# Mutating a minibinder against a Congzhengia ComF family protein

The surface covered by the binder ran from the target's greasy N-terminal segment, across a helix and a loop bearing aspartates, to the end of another helix and the histidine just beyond it. The target was a ComF family protein from Congzhengia, possibly a single domain of it, and the binder was an 82-residue minibinder.

Target sequence: MFDKILSFLFPSPCVVCQKPAGRNRFVCNSCKEHLTLLKPGAFCKTCFAPLPSGAELCGKCLSNSPAYGQLVACVSYQGILRNSLHRYKFGGRSDLHTSFAMMMCAQLLSFGCTDFDVVVPTPLSNERLRERGFNQAELIAKDIAKQFHAPCVSNALKKCRDTERQSELDMHQRDRNVRGAFALSSPDAVREKKVLLVDDIFTTGATMREAAKTLSAVSKSVTACVLAKTDIRQRS

Starting binder sequence: MAKKYSAEEIVKDFKEAYKQAKKVFKDEDVSAEEKLEAVEKIMVYLQNTKKRVKEAGGKYDFTKADEELEEILEEVKKEVNQ

Predicted complex (target, then binder):
């Protein structure tokens, strides 16, 4: 997987439009105008909320700390990236996982977050897996694991319930009870391990928090890694 | 279950990646800022490689790579600062 020039670290097709992105880039200049690249800096370590210089956590994450100690995200999730993710999940472009994983690997390097023992994908419900034919997070996680020579434990977690269909309102989605949605399926594979927990999108963080909490019952630590974070603050 | 990697595989992959990475620092079309990001990322990748070789029970002398990357970092920092 580190198969091209320094470009396994930097150049790949644009993750949005798949046209040439340019050397040392993952998003071409045209698509870059329509999304926000996330860099190490003055952001909350666990949700990427903007912070004053010197602060590590926003007030929300400080008062209700997640079981993962760091979120690594590549971009703010915006409309044009939505089309790429739709093609990945539904449009016959399951091959896109490599471009996404390369960007995420570069971001892990940029954040200095490569000291993990195992990579774990967020599981998909059985219903979603039947609909889609593959777990999009698993394909990405396997590529990341290969790049860092770490094991990928695809069955570390299982989803006990299909929670996606039970949502009604935002406040009731909290009551939809992501608590207990996950269980350890292979606890010995993650026991006392530093876990990299991988998904494609971070939205409210409820799913990631619950998956990390489940892992933290036996693991040493959890770092979360996603391609995209929803930016609901300023424009939404 | 999960794939395990031999120290030989890890060293082989590092050598190939490092060989390709070094070409970037000689490329006139790569900006000083891009070179700085590249060297910093390769140094983190080197630390990961050392960890994985140790975990696999292997030994490899990374001194040459360490010294080369520090030299490149200093050169690129000068280029960024003009």
């Amino acid at each position: 997987m580190f198969d091209k020039i320094l470009s396994f670290l930097f150049p790949s097709p644009c993750v949005v439009c798949q046209k040439p992105a340019g050397r040392n880039r993952f998003v071409c200049n045209s698509c870059k105008e329509h999304l926000t690249l996330l860099k190490p800096g003055a952001f909350c370590k666990t949700c990427f909320a903007p912070l004053p210089s010197g602060a590590e956590l926003c007030g929300k994450c400080l008062s209700n700390s997640p079981a993962y100690g760091q979120l690594v995200a590549c971009v703010s999730y915006q409309g044009i990236l939505r089309n790429s993710l739709h093609r990945y999940k539904f449009g016959g472009r399951s091959d896109l996982h490599t471009s996404f994983a390369m960007m995420m690997c570069a971001q892990l390097l940029s954040f200095g977050c490569t000291d993990f023992d195992v990579v774990v994908p967020t599981p998909l419900s059985n219903e979603r897996l039947r609909e889609r034919g593959f777990n999009q997070a698993e394909l990405i996680a396997k590529d990341i694991a290969k790049q860092f020579h770490a094991p990928c434990v695809s069955n570390a977690l299982k989803k006990c319930r299909d929670t996606e269909r039970q949502s009604e309102l935002d406040m009731h989605q909290r009551d939809r009870n992501v608590r207990g949605a996950f269980a350890l399926s292979s606890p010995d594979a993650v026991r006392e391990k530093k876990v990299l927990l991988v998904d494609d999108i971070f939205t409210t963080g409820a799913t990631m928090r619950e998956a990390a909490k489940t892992l933290s019952a036996v693991s040493k630590s959890v770092t979360a890694c996603v391609l995209a974070k929803t930016d609901i603050r300023q424009r939404s | 279950m999960a794939k395990k990697y031999s120290a030989e595989e890890i060293v082989k992959d590092f050598k190939e990646a490092y060989k390709q990475a070094k070409k970037v620092f000689k490329d006139e079309d790569v900006s000083a800022e891009e070179k700085l990001e590249a060297v910093e990322k390769i140094m983190v990748y080197l630390q990961n490689t050392k960890k994985r070789v140790k975990e696999a029970g292997g030994k490899y002398d990374f001194t040459k790579a360490d010294e080369e990357l520090e030299e490149i970092l200093e050169e690129v920092k000068k280029e960024v600062n003009q």

All structures and effects described here came from computation, and none from experiment. Each mutant was built on and compared with the working design, the best one up to that point. Mutations were always in the binder, and their contact partners always in the target.

## Lys51Tyr

Lys51, in the binder's second helix, formed salt bridges with target Asp115 and Asp117 and hydrogen-bonded to the Phe116 backbone. The predicted binding call for Lys51Tyr was greatly weakened. No reliable binding mode emerged, probably because a neutral ring could not replace a positive charge beside the aspartates.

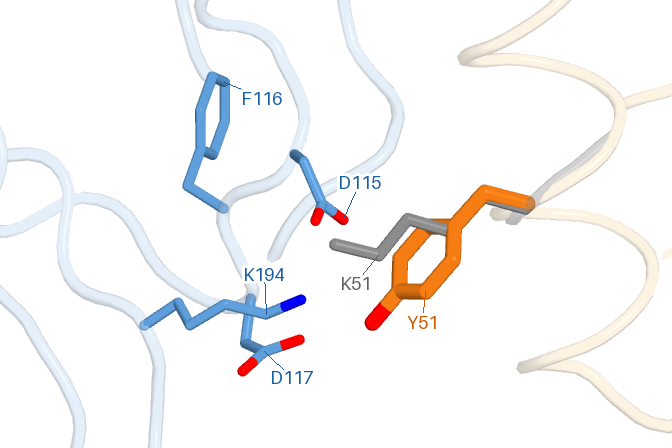
Lys51Tyr laid onto the earlier pose near target Asp115, Phe116, Asp117 and Lys194, with the old side chain gray, the new one orange and target residues blue. Each close-up shows one of several predicted models, with close polar atoms joined by dashes; the text counts only contacts that most of the models share.

## Ala38Phe

Ala38, in the second helix, had no lasting contact with the target. If Ala38Phe were made, binding would be expected to stay about the same. The ring reached target Ile5 and Leu6, but binder Asn48 stopped resting against target Phe148, perhaps offsetting the gain.

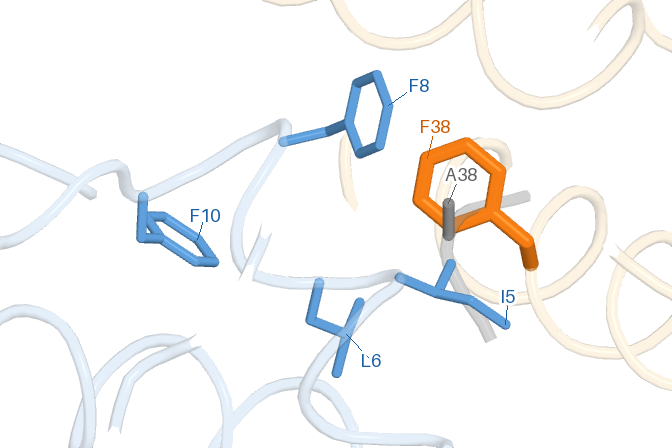
Ala38Phe with target Ile5, Leu6, Phe8 and Phe10.

## Val44Asn

Val44, midway along the second helix, lay against target Leu109. The predicted affinity class for Val44Asn was improved, and this became the working design. The amide hydrogen-bonded to the Leu109 backbone and the binder resettled: its Glu37 and Lys41 bonded to target Asn24, while Lys51 lost its bond to Phe116. The new polar contacts plausibly outweighed that loss.

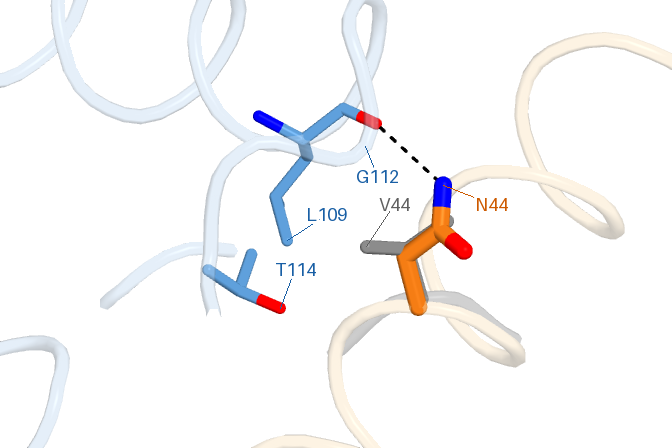
Val44Asn with target Leu109, Gly112 and Thr114.

## Tyr5Arg + Asp13Glu + Ala21Leu

Tyr5, in the opening loop, and Asp13, in the first helix, both touched target His149. Asp13 also hydrogen-bonded to it and paired with target Lys4, while Ala21 grazed Leu6 and Leu9. Carrying these mutations, the modelled complex appeared far less stable than the working design. It had no dependable arrangement. Disturbing the fit around His149 was a possible cause, though no mutation was isolated.

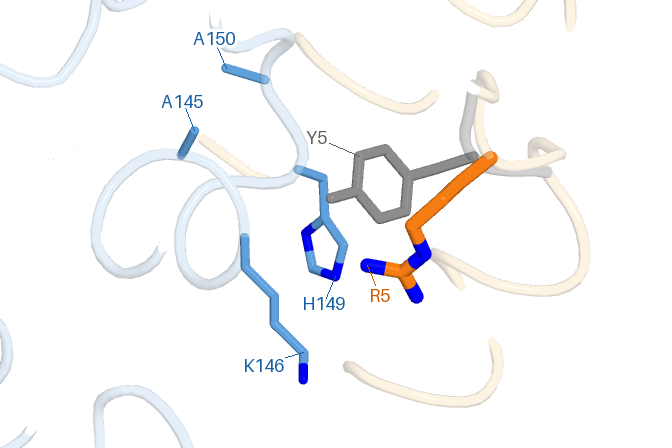
Tyr5Arg laid onto the earlier pose near target Ala145, Lys146, His149 and Ala150.

## Glu37Arg + Tyr45Glu + Glu55Pro

In the second helix, Glu37 hydrogen-bonded to target Asn24, Tyr45 touched Ile5, and Glu55 sat near the like-charged Asp117. The variant showed sharply reduced predicted binding and could not be placed with confidence. A charge reversal, an acid facing a greasy surface and a helix-breaking proline were all plausible causes.

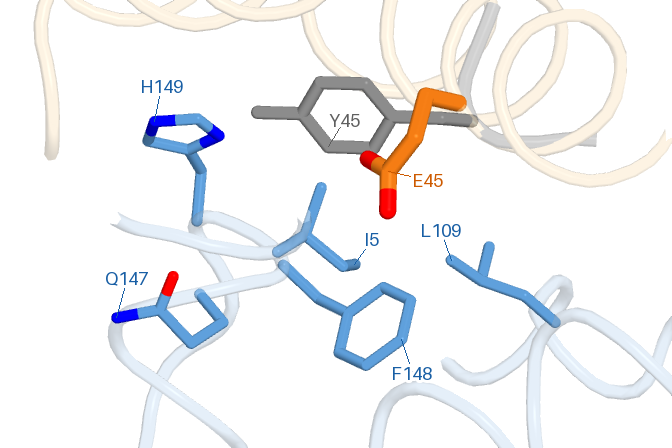
Tyr45Glu laid onto the earlier pose near target Ile5, Leu109, Gln147, Phe148 and His149.

## Arg52Lys

Arg52, in the second helix, hydrogen-bonded to the backbones of target Phe116 and Phe148 and leaned on His149. For Arg52Lys, the computed binding call was much weaker. Lysine kept only the Phe116 bond, and the binder moved. Charge alone seemed insufficient: arginine's broad guanidinium group can bridge separate backbone carbonyls more readily than lysine's amine.

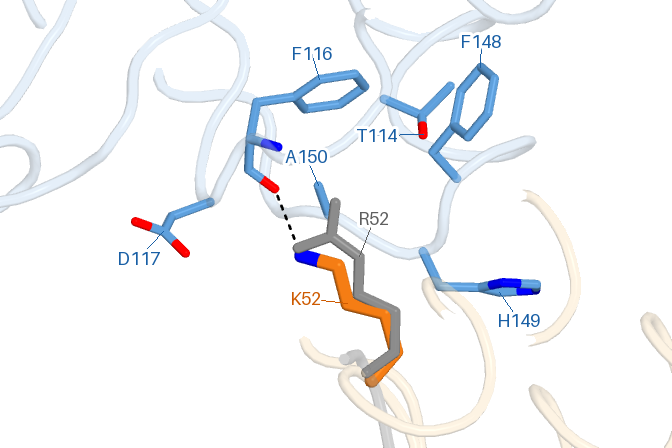
Arg52Lys with target Thr114, Phe116, Asp117, Phe148, His149 and Ala150.

## Ala2Leu + Lys3Gln

In the opening loop, Ala2 touched target Pro151 and Lys3 brushed it. If both mutations were made, binding would be expected to suffer. Leu2 kept the contact and Gln3 made none that lasted. Farther off, binder Tyr45 gained target Leu109 and Glu37 lost Asn24. These changes did not clearly explain the decline.

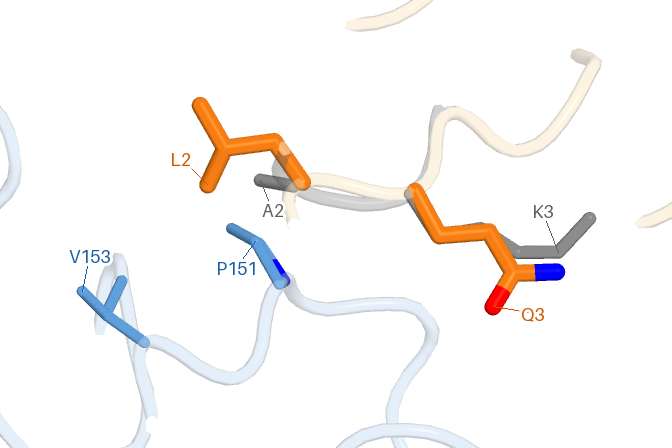
Ala2Leu + Lys3Gln with target Pro151 and Val153.

## Ala21Ser

Ala21, in the first helix, only skimmed target Leu6 and Leu9. The predicted affinity class for Ala21Ser was essentially unaltered. Serine had no persistent partner, suggesting that those light contacts had contributed little.

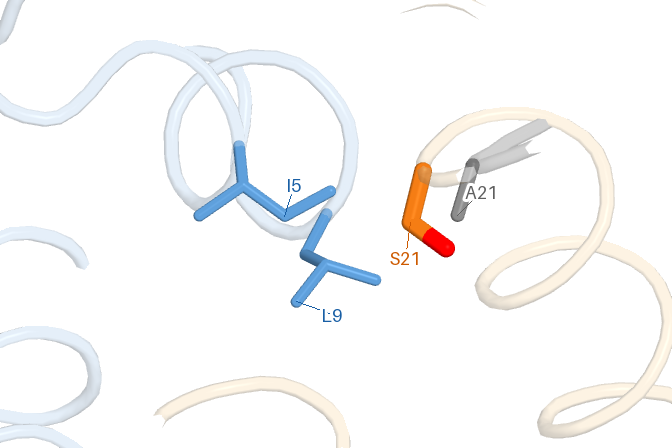
Ala21Ser with target Ile5 and Leu9.

## Lys41Ala + Ile42Val

In the second helix, Lys41 lay against target Phe8 and Leu109 and bonded to Asn24, while Ile42 grazed Leu6. With both mutations, the modelled complex appeared more stable, and it became the working design. The binder repositioned, with Ala41 meeting target Leu6 and Val42 meeting Phe8 and Leu9. Binder Ala21 and Val24 also closed on Phe8. Removing a charge among greasy residues may have helped, as may the trimming at 42; the two were not separated.

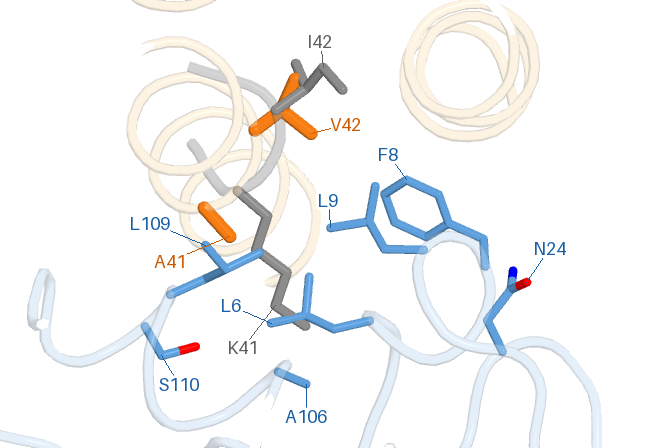
Lys41Ala + Ile42Val with target Leu6, Phe8, Leu9, Asn24, Ala106, Leu109 and Ser110.

## Val30Ile

Val30, in the loop between the first two helices, touched target Ile5. The Val30Ile variant showed practically unchanged predicted binding. Isoleucine merely brushed target Asn24, so this contact at the rim seemed dispensable.

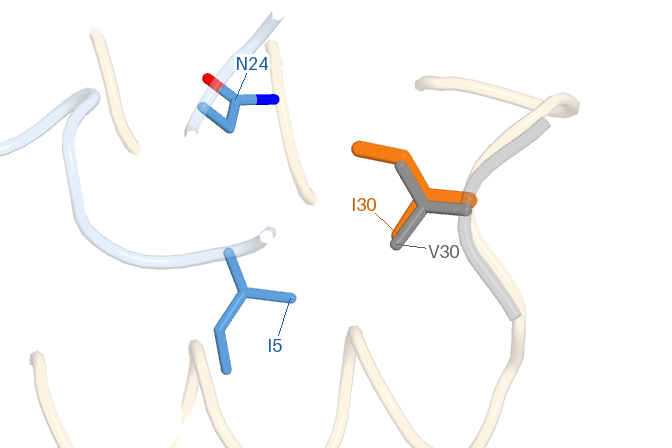
Val30Ile with target Ile5 and Asn24.

## Lys51Arg + Arg52Ile

Lys51 paired with target Asp115 and Asp117, and Arg52 linked the Phe116 and Phe148 backbones. The predicted binding call for this pair was severely weakened. Arg51 held Asp115 and bonded to the Thr114 and Phe116 backbones but missed Asp117. Ile52 only touched His149, and binder Asn48 lost target Phe148. Losing the hold on Phe148 echoed Arg52Lys, although either mutation could have contributed.

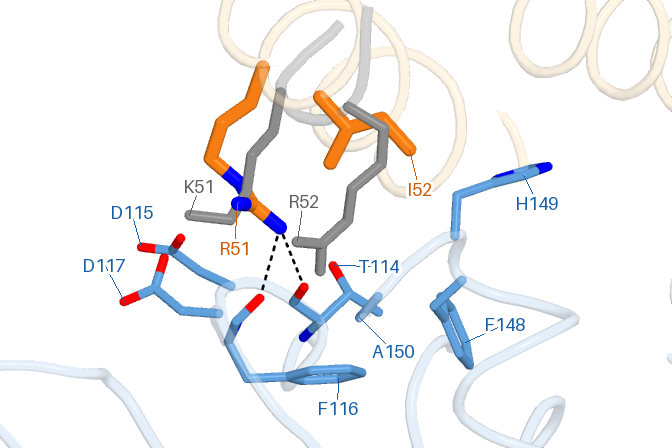
Lys51Arg + Arg52Ile with target Thr114, Asp115, Phe116, Asp117, Phe148, His149 and Ala150.

## Tyr45Trp + Lys51Gln

Tyr45 now rested among target Leu9, Phe10 and Leu109, and Lys51 bridged the aspartates. If these mutations were made, binding would be expected to drop steeply. Trp45 kept Phe10 and Leu109 but not Leu9. Gln51 hydrogen-bonded to Asp117 and the Phe116 backbone without forming salt bridges. The missing charge was a likely cause, consistent with Lys51Tyr, but tryptophan may have shared the blame.

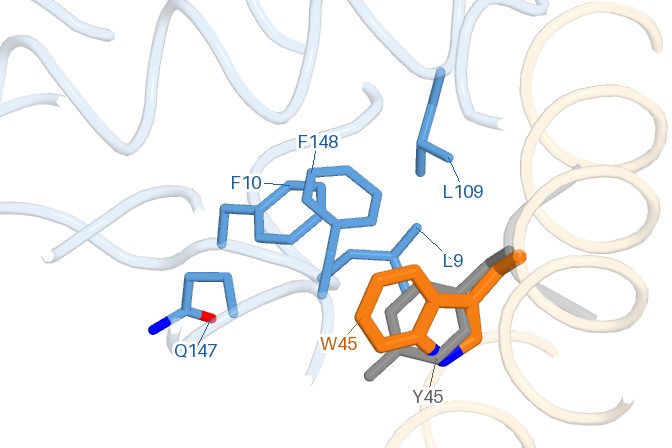
Tyr45Trp with target Leu9, Phe10, Leu109, Gln147 and Phe148.

## Ala17Lys + Gln20Lys + Ala41Phe

Ala17 and Gln20, in the first helix, grazed target Phe8, with Ala17 also near Leu9, and Ala41 touched Leu6. The computed affinity class was about unaltered. Phe41 spread across target Leu6, Phe8, Leu9, Ala106, Leu109 and Ser110, and Lys17 met Leu9 and Phe10. Binder Asp13, however, lost its hydrogen bond to His149. Gains and losses may have cancelled.

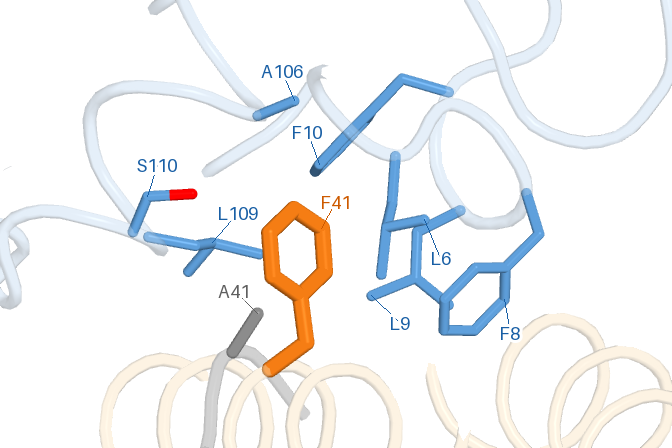
Ala41Phe with target Leu6, Phe8, Leu9, Phe10, Ala106, Leu109 and Ser110.

## Ala41Met

Ala41 still touched only target Leu6. Carrying Ala41Met, the modelled complex appeared about as stable as the working design. Methionine reached target Met1, Leu9, Ala106 and Leu109, while binder Tyr45 gave up Leu9. The site apparently accepted extra bulk without rewarding it alone.

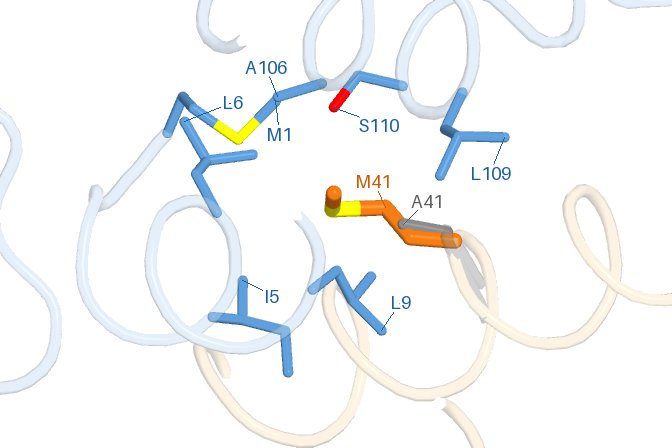
Ala41Met with target Met1, Ile5, Leu6, Leu9, Ala106, Leu109 and Ser110.

## Ile10Trp + Asp13Glu + Asn44Trp

Ile10 and Asp13 flanked target His149 from the first helix, and Asn44 bonded to the Leu109 backbone. This variant showed greatly reduced predicted binding, with no trustworthy docked structure. The tryptophans may have crowded the interface, or the longer acid may have fitted His149 poorly.

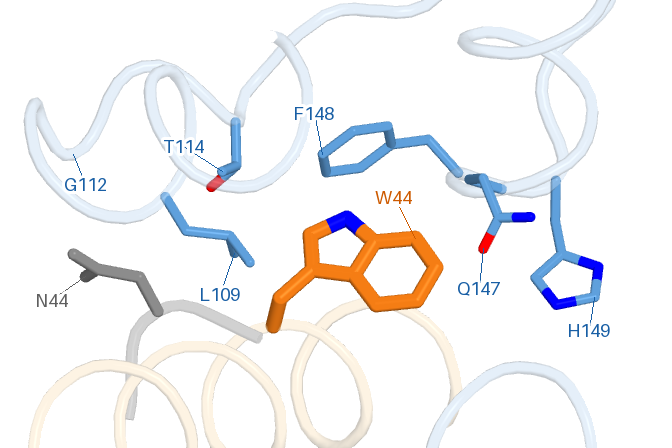
Asn44Trp with target Leu109, Gly112, Thr114, Gln147, Phe148 and His149.

## Asp27Pro + Glu34Arg

Asp27, in the connecting loop, formed a salt bridge with target Arg23, and Glu34, early in the second helix, skimmed Lys4 and Ile5. The predicted binding call was strongly weakened. Pro27 only grazed Arg23, Arg34 lay against Asn24, and binder Val42 and Tyr45 lost target Phe8 and Leu9, respectively. Removing acids and adding a base beside basic target residues probably hurt.

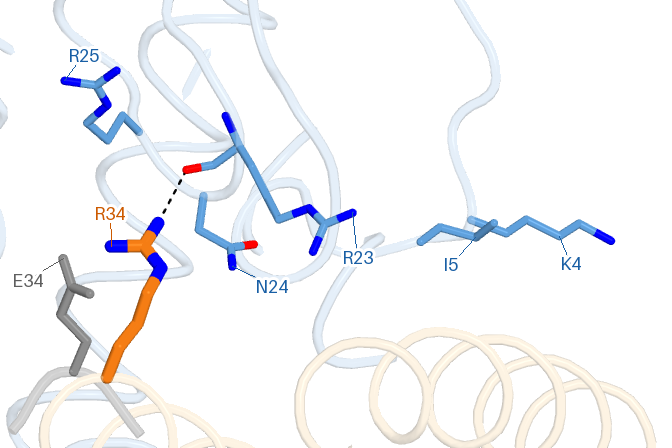
Glu34Arg with target Lys4, Ile5, Arg23, Asn24 and Arg25.

## Glu16Lys + Ala41Met + Asn44Val

Glu16, in the first helix, had no regular target partner, Ala41 touched target Leu6, and Asn44 bonded to the Leu109 backbone. If all three mutations were made, binding would be expected to improve, so this became the working design. Met41 linked target Leu6 and Phe8 with Ala106 and Leu109, Val44 covered Leu109, Gly112 and Thr114, and Lys16 stayed free. Binder Glu34 and Glu37 also reached Leu6.

Ala41Met alone had been neutral, so the gain needed at least one of the other mutations. Valine had earlier lost to asparagine at 44, when Lys41 was present, which suggested that the preference there depended on the neighbors.

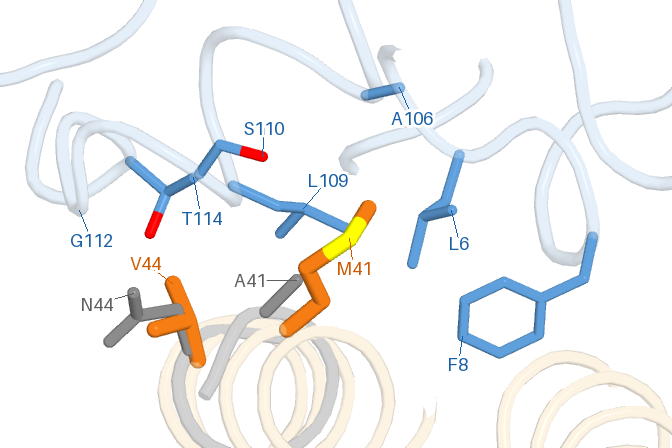
Ala41Met + Asn44Val with target Leu6, Phe8, Ala106, Leu109, Ser110, Gly112 and Thr114.

## Ile10Phe + Asn48Ser + Glu55Val

Ile10 touched target His149, Asn48 lay against Phe148 and bonded to its backbone, and Glu55 sat near Asp117. The predicted affinity class was heavily compromised, and no convincing complex formed. Serine may have been too short to reach Phe148, or phenylalanine too bulky beside His149. Any relief of repulsion at 55 did not compensate.

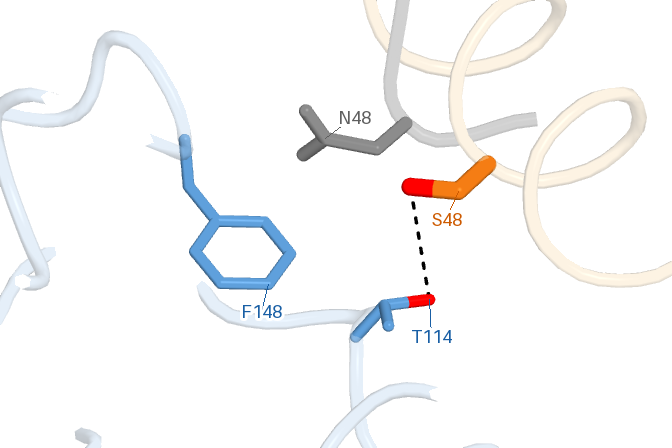
Asn48Ser with target Thr114 and Phe148.

## What the predictions favor

The best design was the Glu16Lys + Ala41Met + Asn44Val mutant. It differed from the start by Glu16Lys + Lys41Met + Ile42Val, had a confidently modelled interface, and was predicted to bind far better.

Final binder sequence: MAKKYSAEEIVKDFKKAYKQAKKVFKDEDVSAEEKLEAVEMVMVYLQNTKKRVKEAGGKYDFTKADEELEEILEEVKKEVNQ

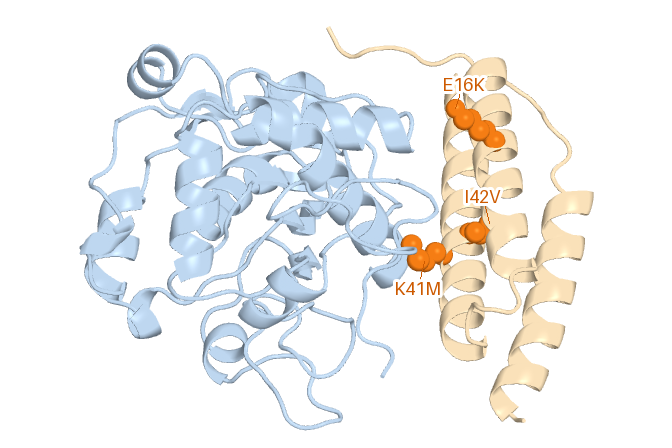
The final complex, with the target pale blue, the binder pale orange and side chains that differ from the start as orange spheres.

The predictions favored a polar anchor on the binder's second helix: Lys51 for target Asp115 and Asp117, and Arg52 for the Thr114, Phe116 and Phe148 backbones, with Asn48 also holding Phe148. Even lysine at 52 was costly. Binder Tyr5, Ile10 and Asp13 surrounded target His149, and every mutant that altered them fared badly, though always with other mutations present.

Against the target's greasy Leu6, Phe8, Leu9, Phe10 and Leu109, the models favored nonpolar residues at binder 41 and 42, beside Tyr45. Position 41 tolerated a range of sizes, and 44 suited valine or asparagine depending on context. At the rim, they favored keeping the acids at 27 and 34, which faced target Arg23 and Lys4. They argued against removing the charge at 51, replacing the arginine at 52, crowding His149, or expecting added greasy bulk to pay off by itself.